# Designing a minibinder for phosphomethylpyrimidine kinase

A lone tryptophan sits on a helix of the target, a segment of phosphomethylpyrimidine kinase, beside a site built from strands, helices and loops. All structures and binding effects here are computed, so experiments might tell a different story.

Target: MTKKNSPRESMYRGIAMTVAGSDSGGGAGIQADLKTFAALGIFGTSAITALTAQNSRGVHHVETASPESVRRQMEAVLSDFPVGAAKTGMLAESAIIETGFWLKRRRKQ

Starting binder: SEDLKAFEALIDFHQMAAEELGIPEAAINVSLTLAPDKVPLIQIEVPGLSKEEAERLEKKYEEYARKNYGVEVKVEIIN

Modelled complex:
Amino acid sequence: MTKKNSPRESMYRGIAMTVAGSDSGGGAGIQADLKTFAALGIFGTSAITALTAQNSRGVHHVETASPESVRRQMEAVLSDFPVGAAKTGMLAESAIIETGFWLKRRRKQ
Amino acid sequence: SEDLKAFEALIDFHQMAAEELGIPEAAINVSLTLAPDKVPLIQIEVPGLSKEEAERLEKKYEEYARKNYGVEVKVEIIN
């Protein structure tokens, strides 16, 4: 697959995937992870494991994605993007920088 | 793809660690790092494991990936 329309070639240092739930409130889940990736200069992709109706007051509803749905999301991303790193769960921005997973990891690790 | 197999193992490891340690999935973070010509690295961040427990799980999970997905991965537990 050519990547001539990929924003990665012009703007980003690497590509990562977050495998996590969706937070409608935007403060956690794939939303927080994608914002963290962007802040680190990483093109973010995702595979959503659950939809949550969530805001600052809590989680009010959860709809879990099937394992097949999660796998198909990962297949779609991996077939088109050279993903160099992935994560599940929540990582603080400082922990990601400190480990050097996405950028300059050869020089830091 | 072979990368997909490592991603599937990543997801399985998150669930397996939560179940085996009796802690919520929210308390666990798992990451996967891919580099050219290197075995994929999967790091599992969990609270409160001894060094001996961590080493046992690392070997168990590496064997799991080999047996169930036919993929070679390096597993590191981070406490």

The binder lays its first helix against the target and pairs its first strand with target residues Gly84 to Thr88. Each variant is made from, and compared with, the best design so far: the incumbent. Mutated residues belong to the binder, and their contact partners to the target.

1. Helix residue Leu10 rests on Thr88, while loop residue Leu34 packs against Gly84 and pairs with its backbone. What do p.Leu10Ala and p.Leu34Phe do? Prediction: They are predicted to diminish binding, and no reliable pose emerges. Lost packing at 10 or added bulk at 34 could be responsible.

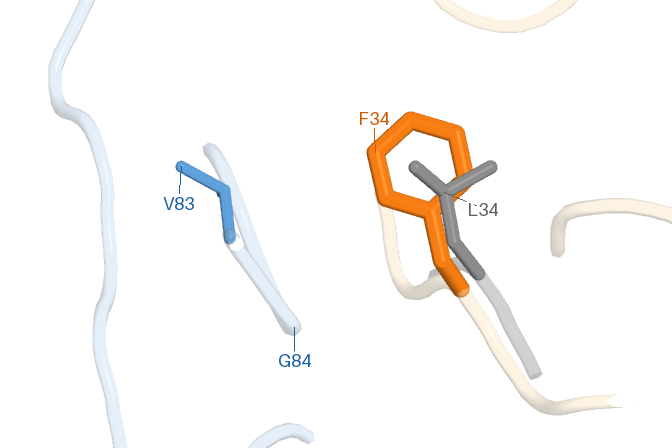
p.Leu34Phe near target Val83 and Gly84, with the old side chain gray, the new one orange and target residues blue. Throughout, dashed lines are the polar contacts of just the one model drawn; the description keeps to bonds found in a majority of the models.

2. Thr33, on the first strand, grazes Gly84, Ala85 and Phe101; Glu45, on the second, has no steady partner. How do p.Thr33Tyr and p.Glu45Tyr fare? Prediction: A boost in binding is predicted, and both are carried forward. Tyr33 packs against Ala85, Glu98, Thr99 and Trp102, hydrogen-bonding to Thr99 and the Ala95 backbone, while Tyr45 covers Ser94 and Ala95. The rings probably reach a helix their predecessors largely missed. Binder Ile28 and Asn29 also gain hydrogen bonds to the backbones of Met90 and Thr88, respectively.

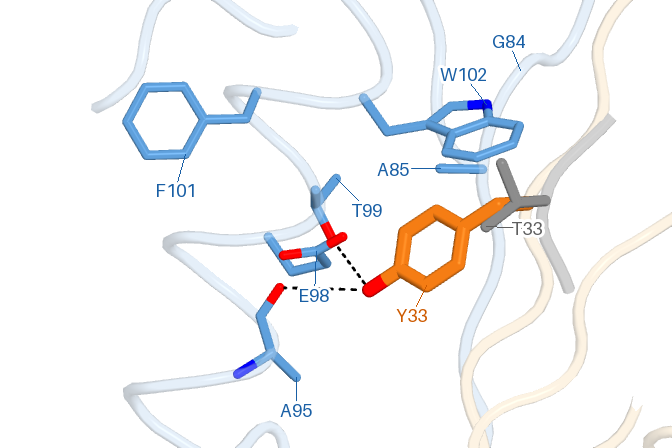
p.Thr33Tyr with target Ala85, Ala95, Glu98, Thr99 and Trp102.

3. Helix residue Phe7 nestles among Met17, Met74, Leu78 and Ala86; loop residue Ala35 brushes Trp102 and Arg106. What follows p.Phe7Asn and p.Ala35Ile? Prediction: Modelled binding diminishes sharply, with no dependable pose. A small polar amide likely suits this hydrophobic patch poorly, though Ile35 may contribute.

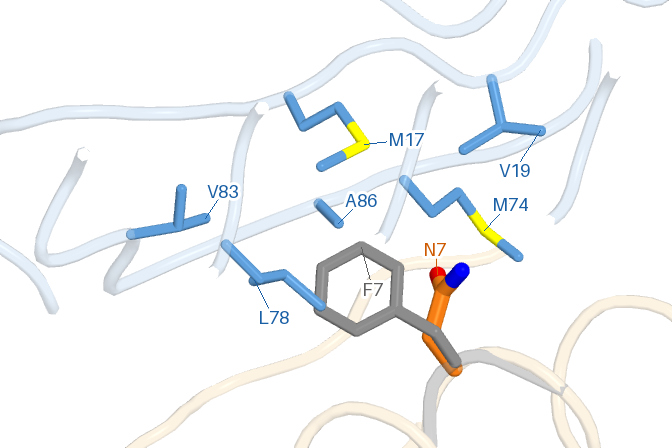
p.Phe7Asn, overlaid on the incumbent's pose, with target Met17, Met74, Leu78 and Ala86.

4. His14 packs against and hydrogen-bonds to Thr88. Strand residues Val30 and Leu32 pair with the backbones of Thr88 and Ala86, Leu32 also packing there. What of p.His14Tyr, p.Val30Tyr and p.Leu32Tyr? Prediction: The trio is predicted to diminish binding greatly, leaving the pose uncertain. Three large rings may crowd the paired strands.

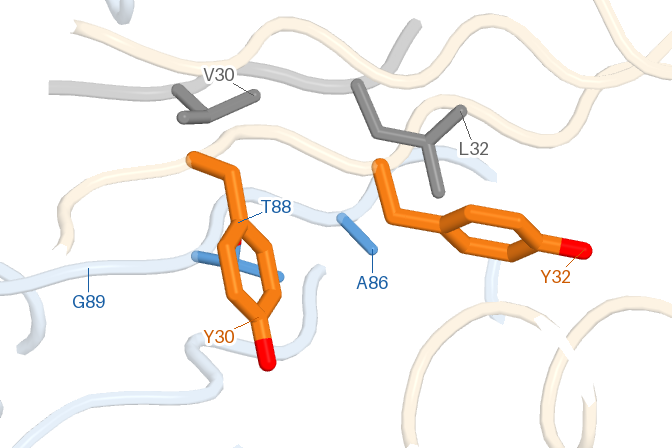
p.Leu32Tyr and p.Val30Tyr with target Ala86, Thr88 and Gly89.

5. On the first helix, Asp3 skims Leu78, Leu10 meets Thr88, and Ile11 lies against Val19 and Met74. How does binding respond to p.Asp3Tyr, p.Leu10Tyr and p.Ile11Ala? Prediction: It is expected to diminish steeply, and the complex has no trustworthy pose. Alanine may leave a gap where isoleucine fitted, but either tyrosine could also interfere.

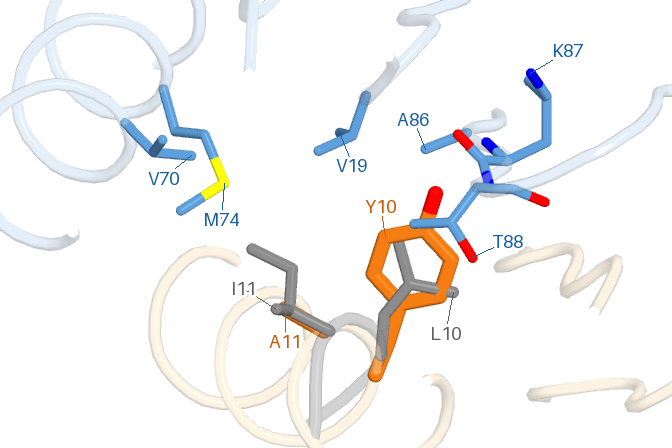
p.Leu10Tyr and p.Ile11Ala, overlaid on the incumbent's pose, with target Val19, Met74 and Thr88.

6. Leu4 spans Arg71, Met74, Glu75 and Leu78 on a target helix, and Glu8 just reaches Arg71. What comes of p.Leu4Ile and p.Glu8Lys? Prediction: Computed binding diminishes. Ile4 keeps only Met74 and Glu75, Lys8 finds no steady partner, and binder Ile28 loses its bond to Met90. Branching nearer the backbone may shorten residue 4's reach, and Arg71 may repel lysine.

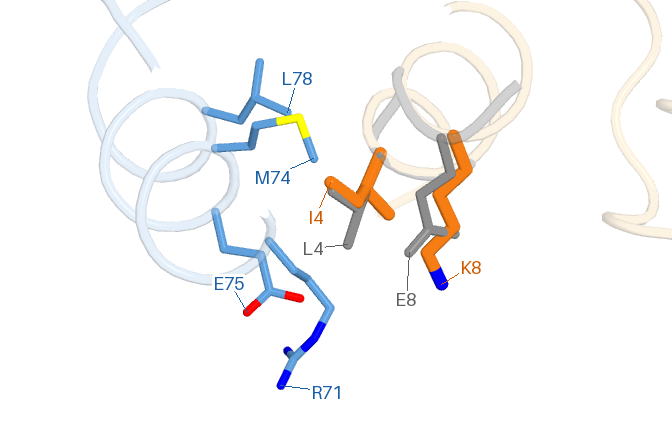
p.Leu4Ile and p.Glu8Lys with target Arg71, Met74, Glu75 and Leu78.

7. Leu10 and Val30 both meet Thr88, while strand residue Ser31 lightly touches Ala86, Lys87 and Ala95. What happens with p.Leu10Thr, p.Val30Ile and p.Ser31Ala? Prediction: They are predicted to diminish binding markedly. Ile30 keeps its backbone pairing and Ala31 remains marginal, but Thr10 only grazes Thr88, perhaps being too short. Binder Ile11 leaves Val19, and the bonds gained by Ile28 and Asn29 disappear.

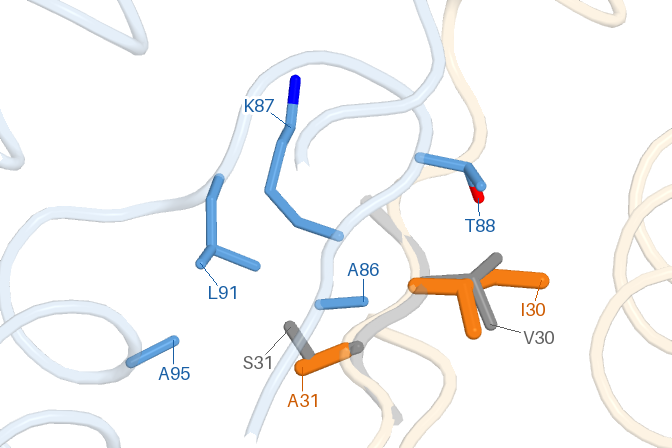
p.Val30Ile and p.Ser31Ala with target Ala86, Lys87, Thr88 and Leu91.

8. Leu10 lies on Thr88; Leu34 holds Gly84, and its backbone now also hydrogen-bonds to Trp102 and Arg106. What is the effect of p.Leu10Arg and p.Leu34Ile? Prediction: Modelled binding diminishes greatly, without a credible pose. Burying a charge near target Lys87 may be costly, or isoleucine's branching may disturb the loop.

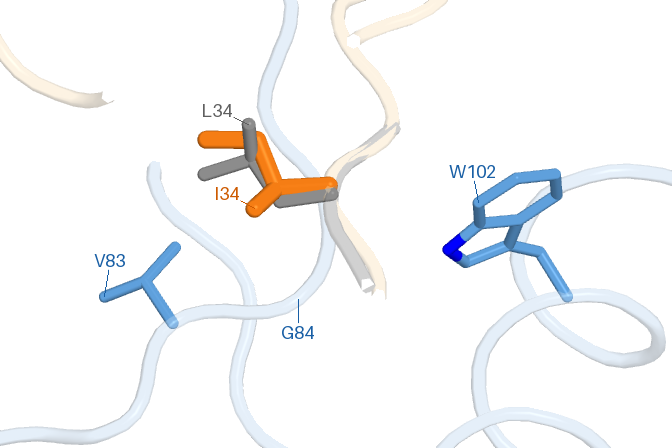
p.Leu34Ile, overlaid on the incumbent's pose, with target Val83, Gly84 and Trp102.

9. Tyr33 bridges Ala85 and the helix bearing Trp102, whereas loop residue Lys38 has no steady contact. How do p.Tyr33Ile and p.Lys38His compare? Prediction: The pair is predicted to diminish binding. His38 remains unengaged, and Ile33 merely brushes Gly84, Ala95 and Thr99, suggesting that tyrosine's reach and hydroxyl matter. Binder Tyr45 shifts from Ala95 to Ala92.

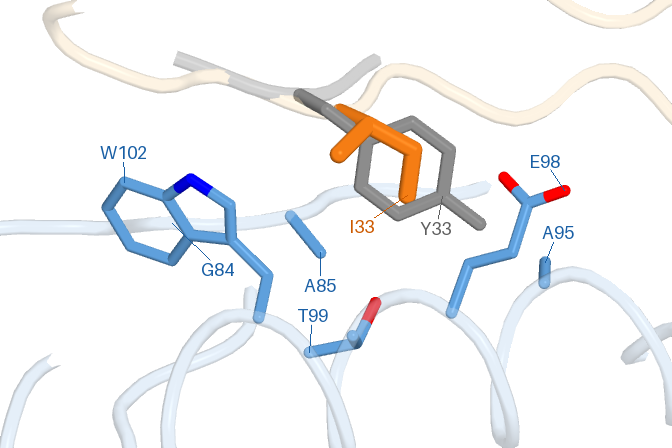
p.Tyr33Ile with target Gly84, Ala95, Thr99 and Trp102.

10. Ile11 contacts Val19 and Met74, and Leu32 sits on Ala86. What results from p.Ile11Val and p.Leu32Ile? Prediction: These modest changes are predicted to diminish binding substantially. Ile32 retains its packing and backbone pairing, but Val11 loses both partners and only skims Thr88. One missing carbon may loosen the hydrophobic core.

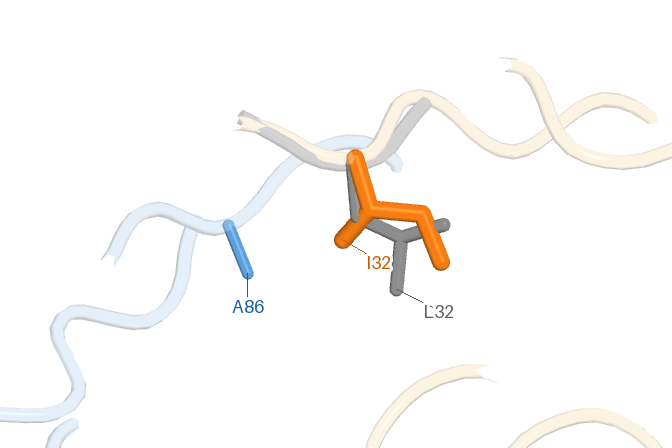
p.Leu32Ile beside target Ala86.

11. Ile11 again starts on Val19 and Met74, and Tyr33 against Ala85, Glu98, Thr99 and Trp102. What about p.Ile11Leu with p.Tyr33Ile? Prediction: Computed binding diminishes severely, and no pose is convincing. Ile33 accompanied a milder loss in variant 9, hinting that shape matters at 11 as well as size.

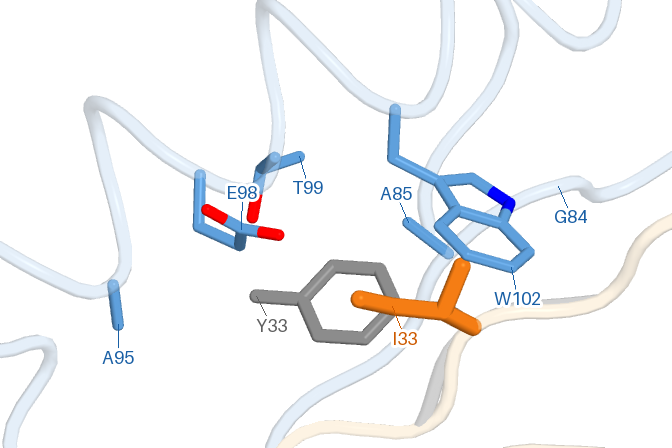
p.Tyr33Ile, overlaid on the incumbent's pose, with target Ala85, Glu98, Thr99 and Trp102.

12. His14 and Val30 both hydrogen-bond to Thr88, and loop residue Pro36 grazes Arg106 and Gln109. Where do p.His14Asn, p.Val30Thr and p.Pro36His lead? Prediction: Binding is expected to diminish greatly. Thr30 adds hydrogen bonds to Thr88 and His36 meets Trp102, but Asn14 keeps only its hydrogen bond, and binder Ile11 leaves Val19. The new polar contacts apparently cannot replace lost packing.

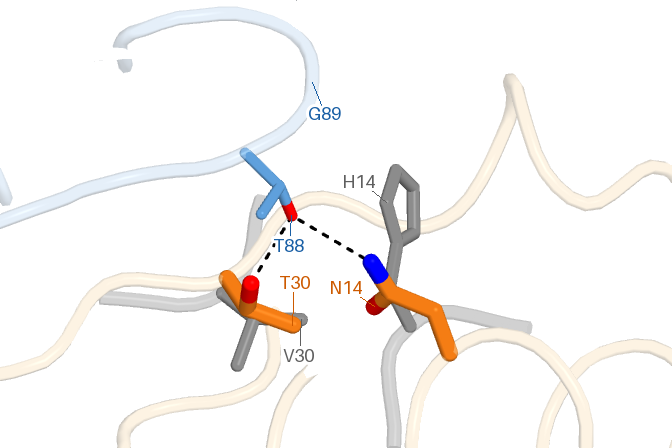
p.Val30Thr and p.His14Asn with target Thr88 and Gly89.

13. Leu32 packs on Ala86, and its neighbor Tyr33 stretches from Ala85 to Trp102. What do p.Leu32Ala and p.Tyr33Leu bring? Prediction: They are predicted to diminish binding. Ala32 retains only backbone pairing, Leu33 touches only Trp102, and binder Phe7 loses Met74. Both smaller side chains probably leave space unfilled.

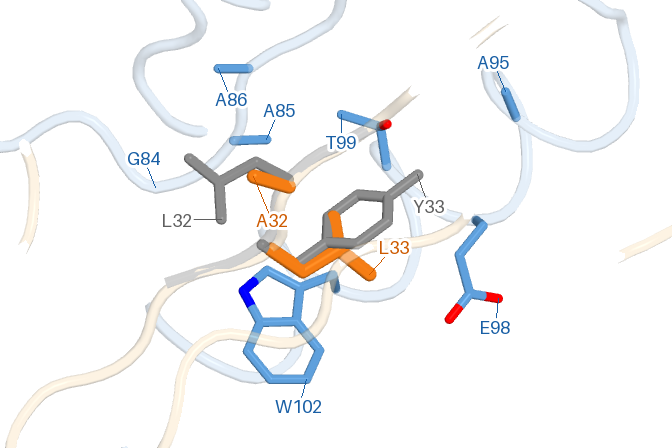
p.Tyr33Leu and p.Leu32Ala with target Ala85, Ala86, Thr99 and Trp102.

14. Loop residue Ile28 pairs with the Met90 backbone; Leu34 engages Gly84, Trp102 and Arg106. How do p.Ile28Val and p.Leu34Phe perform? Prediction: Modelled binding diminishes. Val28 only skims Gly89. Phe34 keeps Gly84 and reaches Arg105 but loses the backbone bonds to Trp102 and Arg106. Phe34 also featured in variant 1, so its ring may fit this loop poorly.

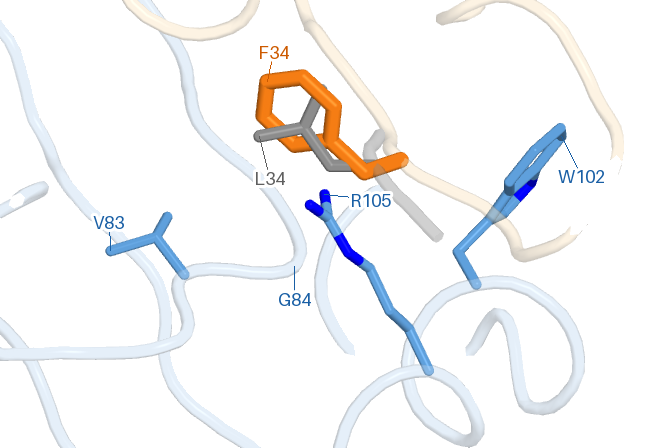
p.Leu34Phe with target Gly84, Trp102 and Arg105.

15. Phe7 fills the patch around Met17, Met74 and Leu78, and Tyr45 covers Ser94 and Ala95. What follows p.Phe7Gln and p.Tyr45Ile? Prediction: Binding is predicted to diminish drastically, with no reliable pose. As with asparagine, a polar amide at 7 is a likely cause, although removing Tyr45 may add to it.

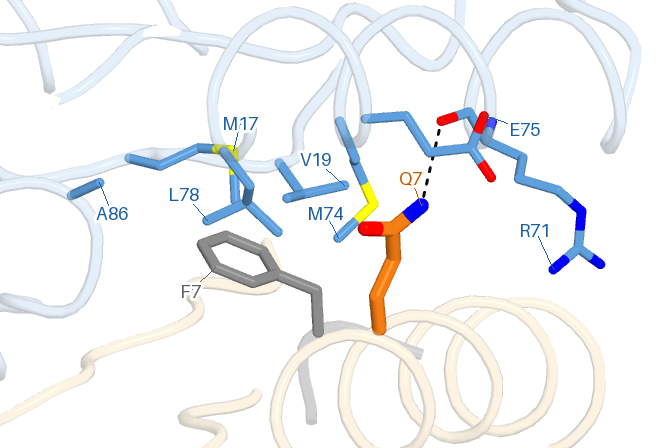
p.Phe7Gln with target Met17, Met74, Leu78 and Ala86.

16. Leu10 touches only Thr88; strand residue Asn29 packs on Met90 and bonds to the Thr88 and Met90 backbones. What do p.Leu10Met and p.Asn29Ser do? Prediction: They are predicted to boost binding, and both join the incumbent. Met10 reaches Val19, Ala86, Lys87 and Thr88, plausibly because its flexible, unbranched chain follows the surface. Ser29 packs on Gly89 and keeps the Met90 bond, although binder Ile28 loses its own.

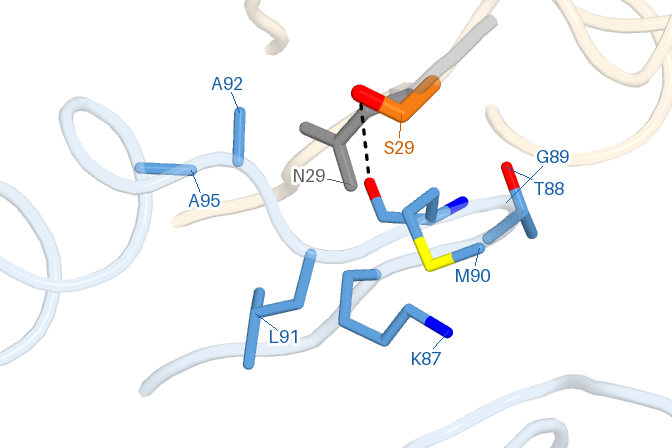
p.Asn29Ser with target Thr88, Gly89 and Met90.

17. Leu4 lies along the helix bearing Met74, His14 holds Thr88, and Lys38 brushes Trp102 and Gln109. What comes of p.Leu4Trp, p.His14Phe and p.Lys38Gly? Prediction: Computed binding diminishes sharply, and the pose is unresolved. Tryptophan may be too bulky, and phenylalanine cannot supply histidine's hydrogen bond.

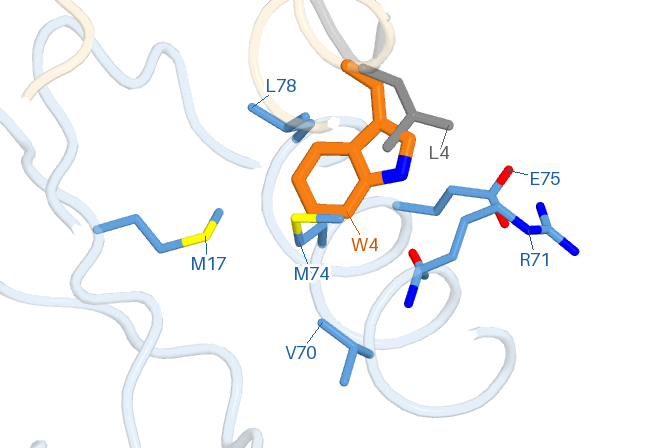
p.Leu4Trp, overlaid on the incumbent's pose, with target Arg71, Met74, Glu75 and Leu78.

18. Met10 spans Val19 and Ala86 to Thr88, Ser29 meets Gly89 and Met90, and Leu34 holds Gly84. How do p.Met10Gly, p.Ser29Asp and p.Leu34Ile fare? Prediction: The set is predicted to diminish binding greatly, with no dependable pose. Glycine removes the packing and may destabilize the helix, though Asp29 or Ile34 could share responsibility.

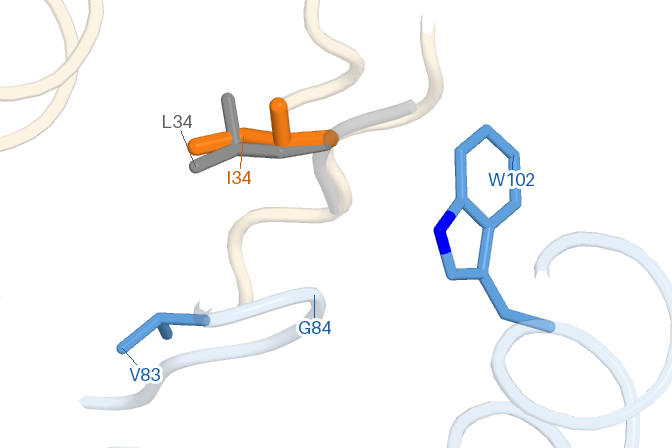
p.Leu34Ile, overlaid on the incumbent's pose, with target Val83, Gly84 and Trp102.

19. Helix residue Ala6 has no steady partner, Glu8 grazes Arg71 and Met74, and Ile28 skims Gly89 and Met90. What happens with p.Ala6Phe, p.Glu8Leu and p.Ile28Val? Prediction: Modelled binding gets a boost, and all three are kept. Phe6 has no steady contact, Leu8 only brushes Met74, and Val28 only Gly89, so their own contacts do not explain it. Elsewhere in the binder, Phe7 gains Val83, Lys38 gains Trp102 and Val30 adds a bond to Thr88, while Tyr33 loses its Thr99 bond and Ala35 leaves Arg106.

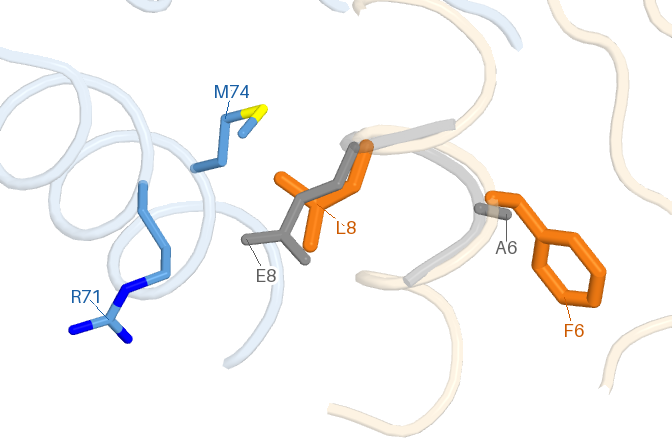
p.Glu8Leu and p.Ala6Phe with target Arg71 and Met74.

Variant 19 is the best overall, combining the mutations of variants 2, 16 and 19. It has a confidently modelled interface and is predicted to bind far better than the start.

Final binder: SEDLKFFLAMIDFHQMAAEELGIPEAAVSVSLYLAPDKVPLIQIYVPGLSKEEAERLEKKYEEYARKNYGVEVKVEIIN

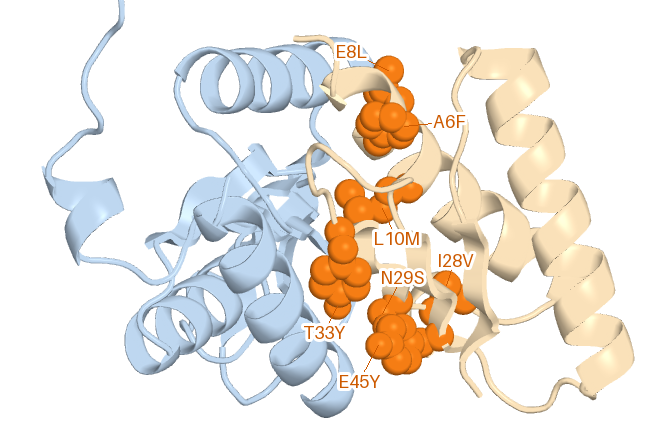
The final complex, with the target pale blue, the binder pale orange and side chains that differ from the start as orange spheres.

The predictions favor a hydrophobic helix face against target Val19, Met74, Leu78 and Ala86: leucine at binder position 4, phenylalanine at 7, methionine at 10 and isoleucine at 11, with His14 both packing on and bonding to Thr88. They favor backbone pairing from binder Val30, Leu32 and Leu34 to target Thr88, Ala86 and Gly84, with Ser29 bonding to Met90. Tyrosines at binder positions 33 and 45 cover the target helix from Ser94 to Trp102.

Since mutations always come in groups, individual preferences remain inferences. The predictions nonetheless argue against polar residues at 7, short or charged ones at 10, reshaping 11 or 34, extra rings at 30 and 32, and smaller aliphatic replacements for Tyr33.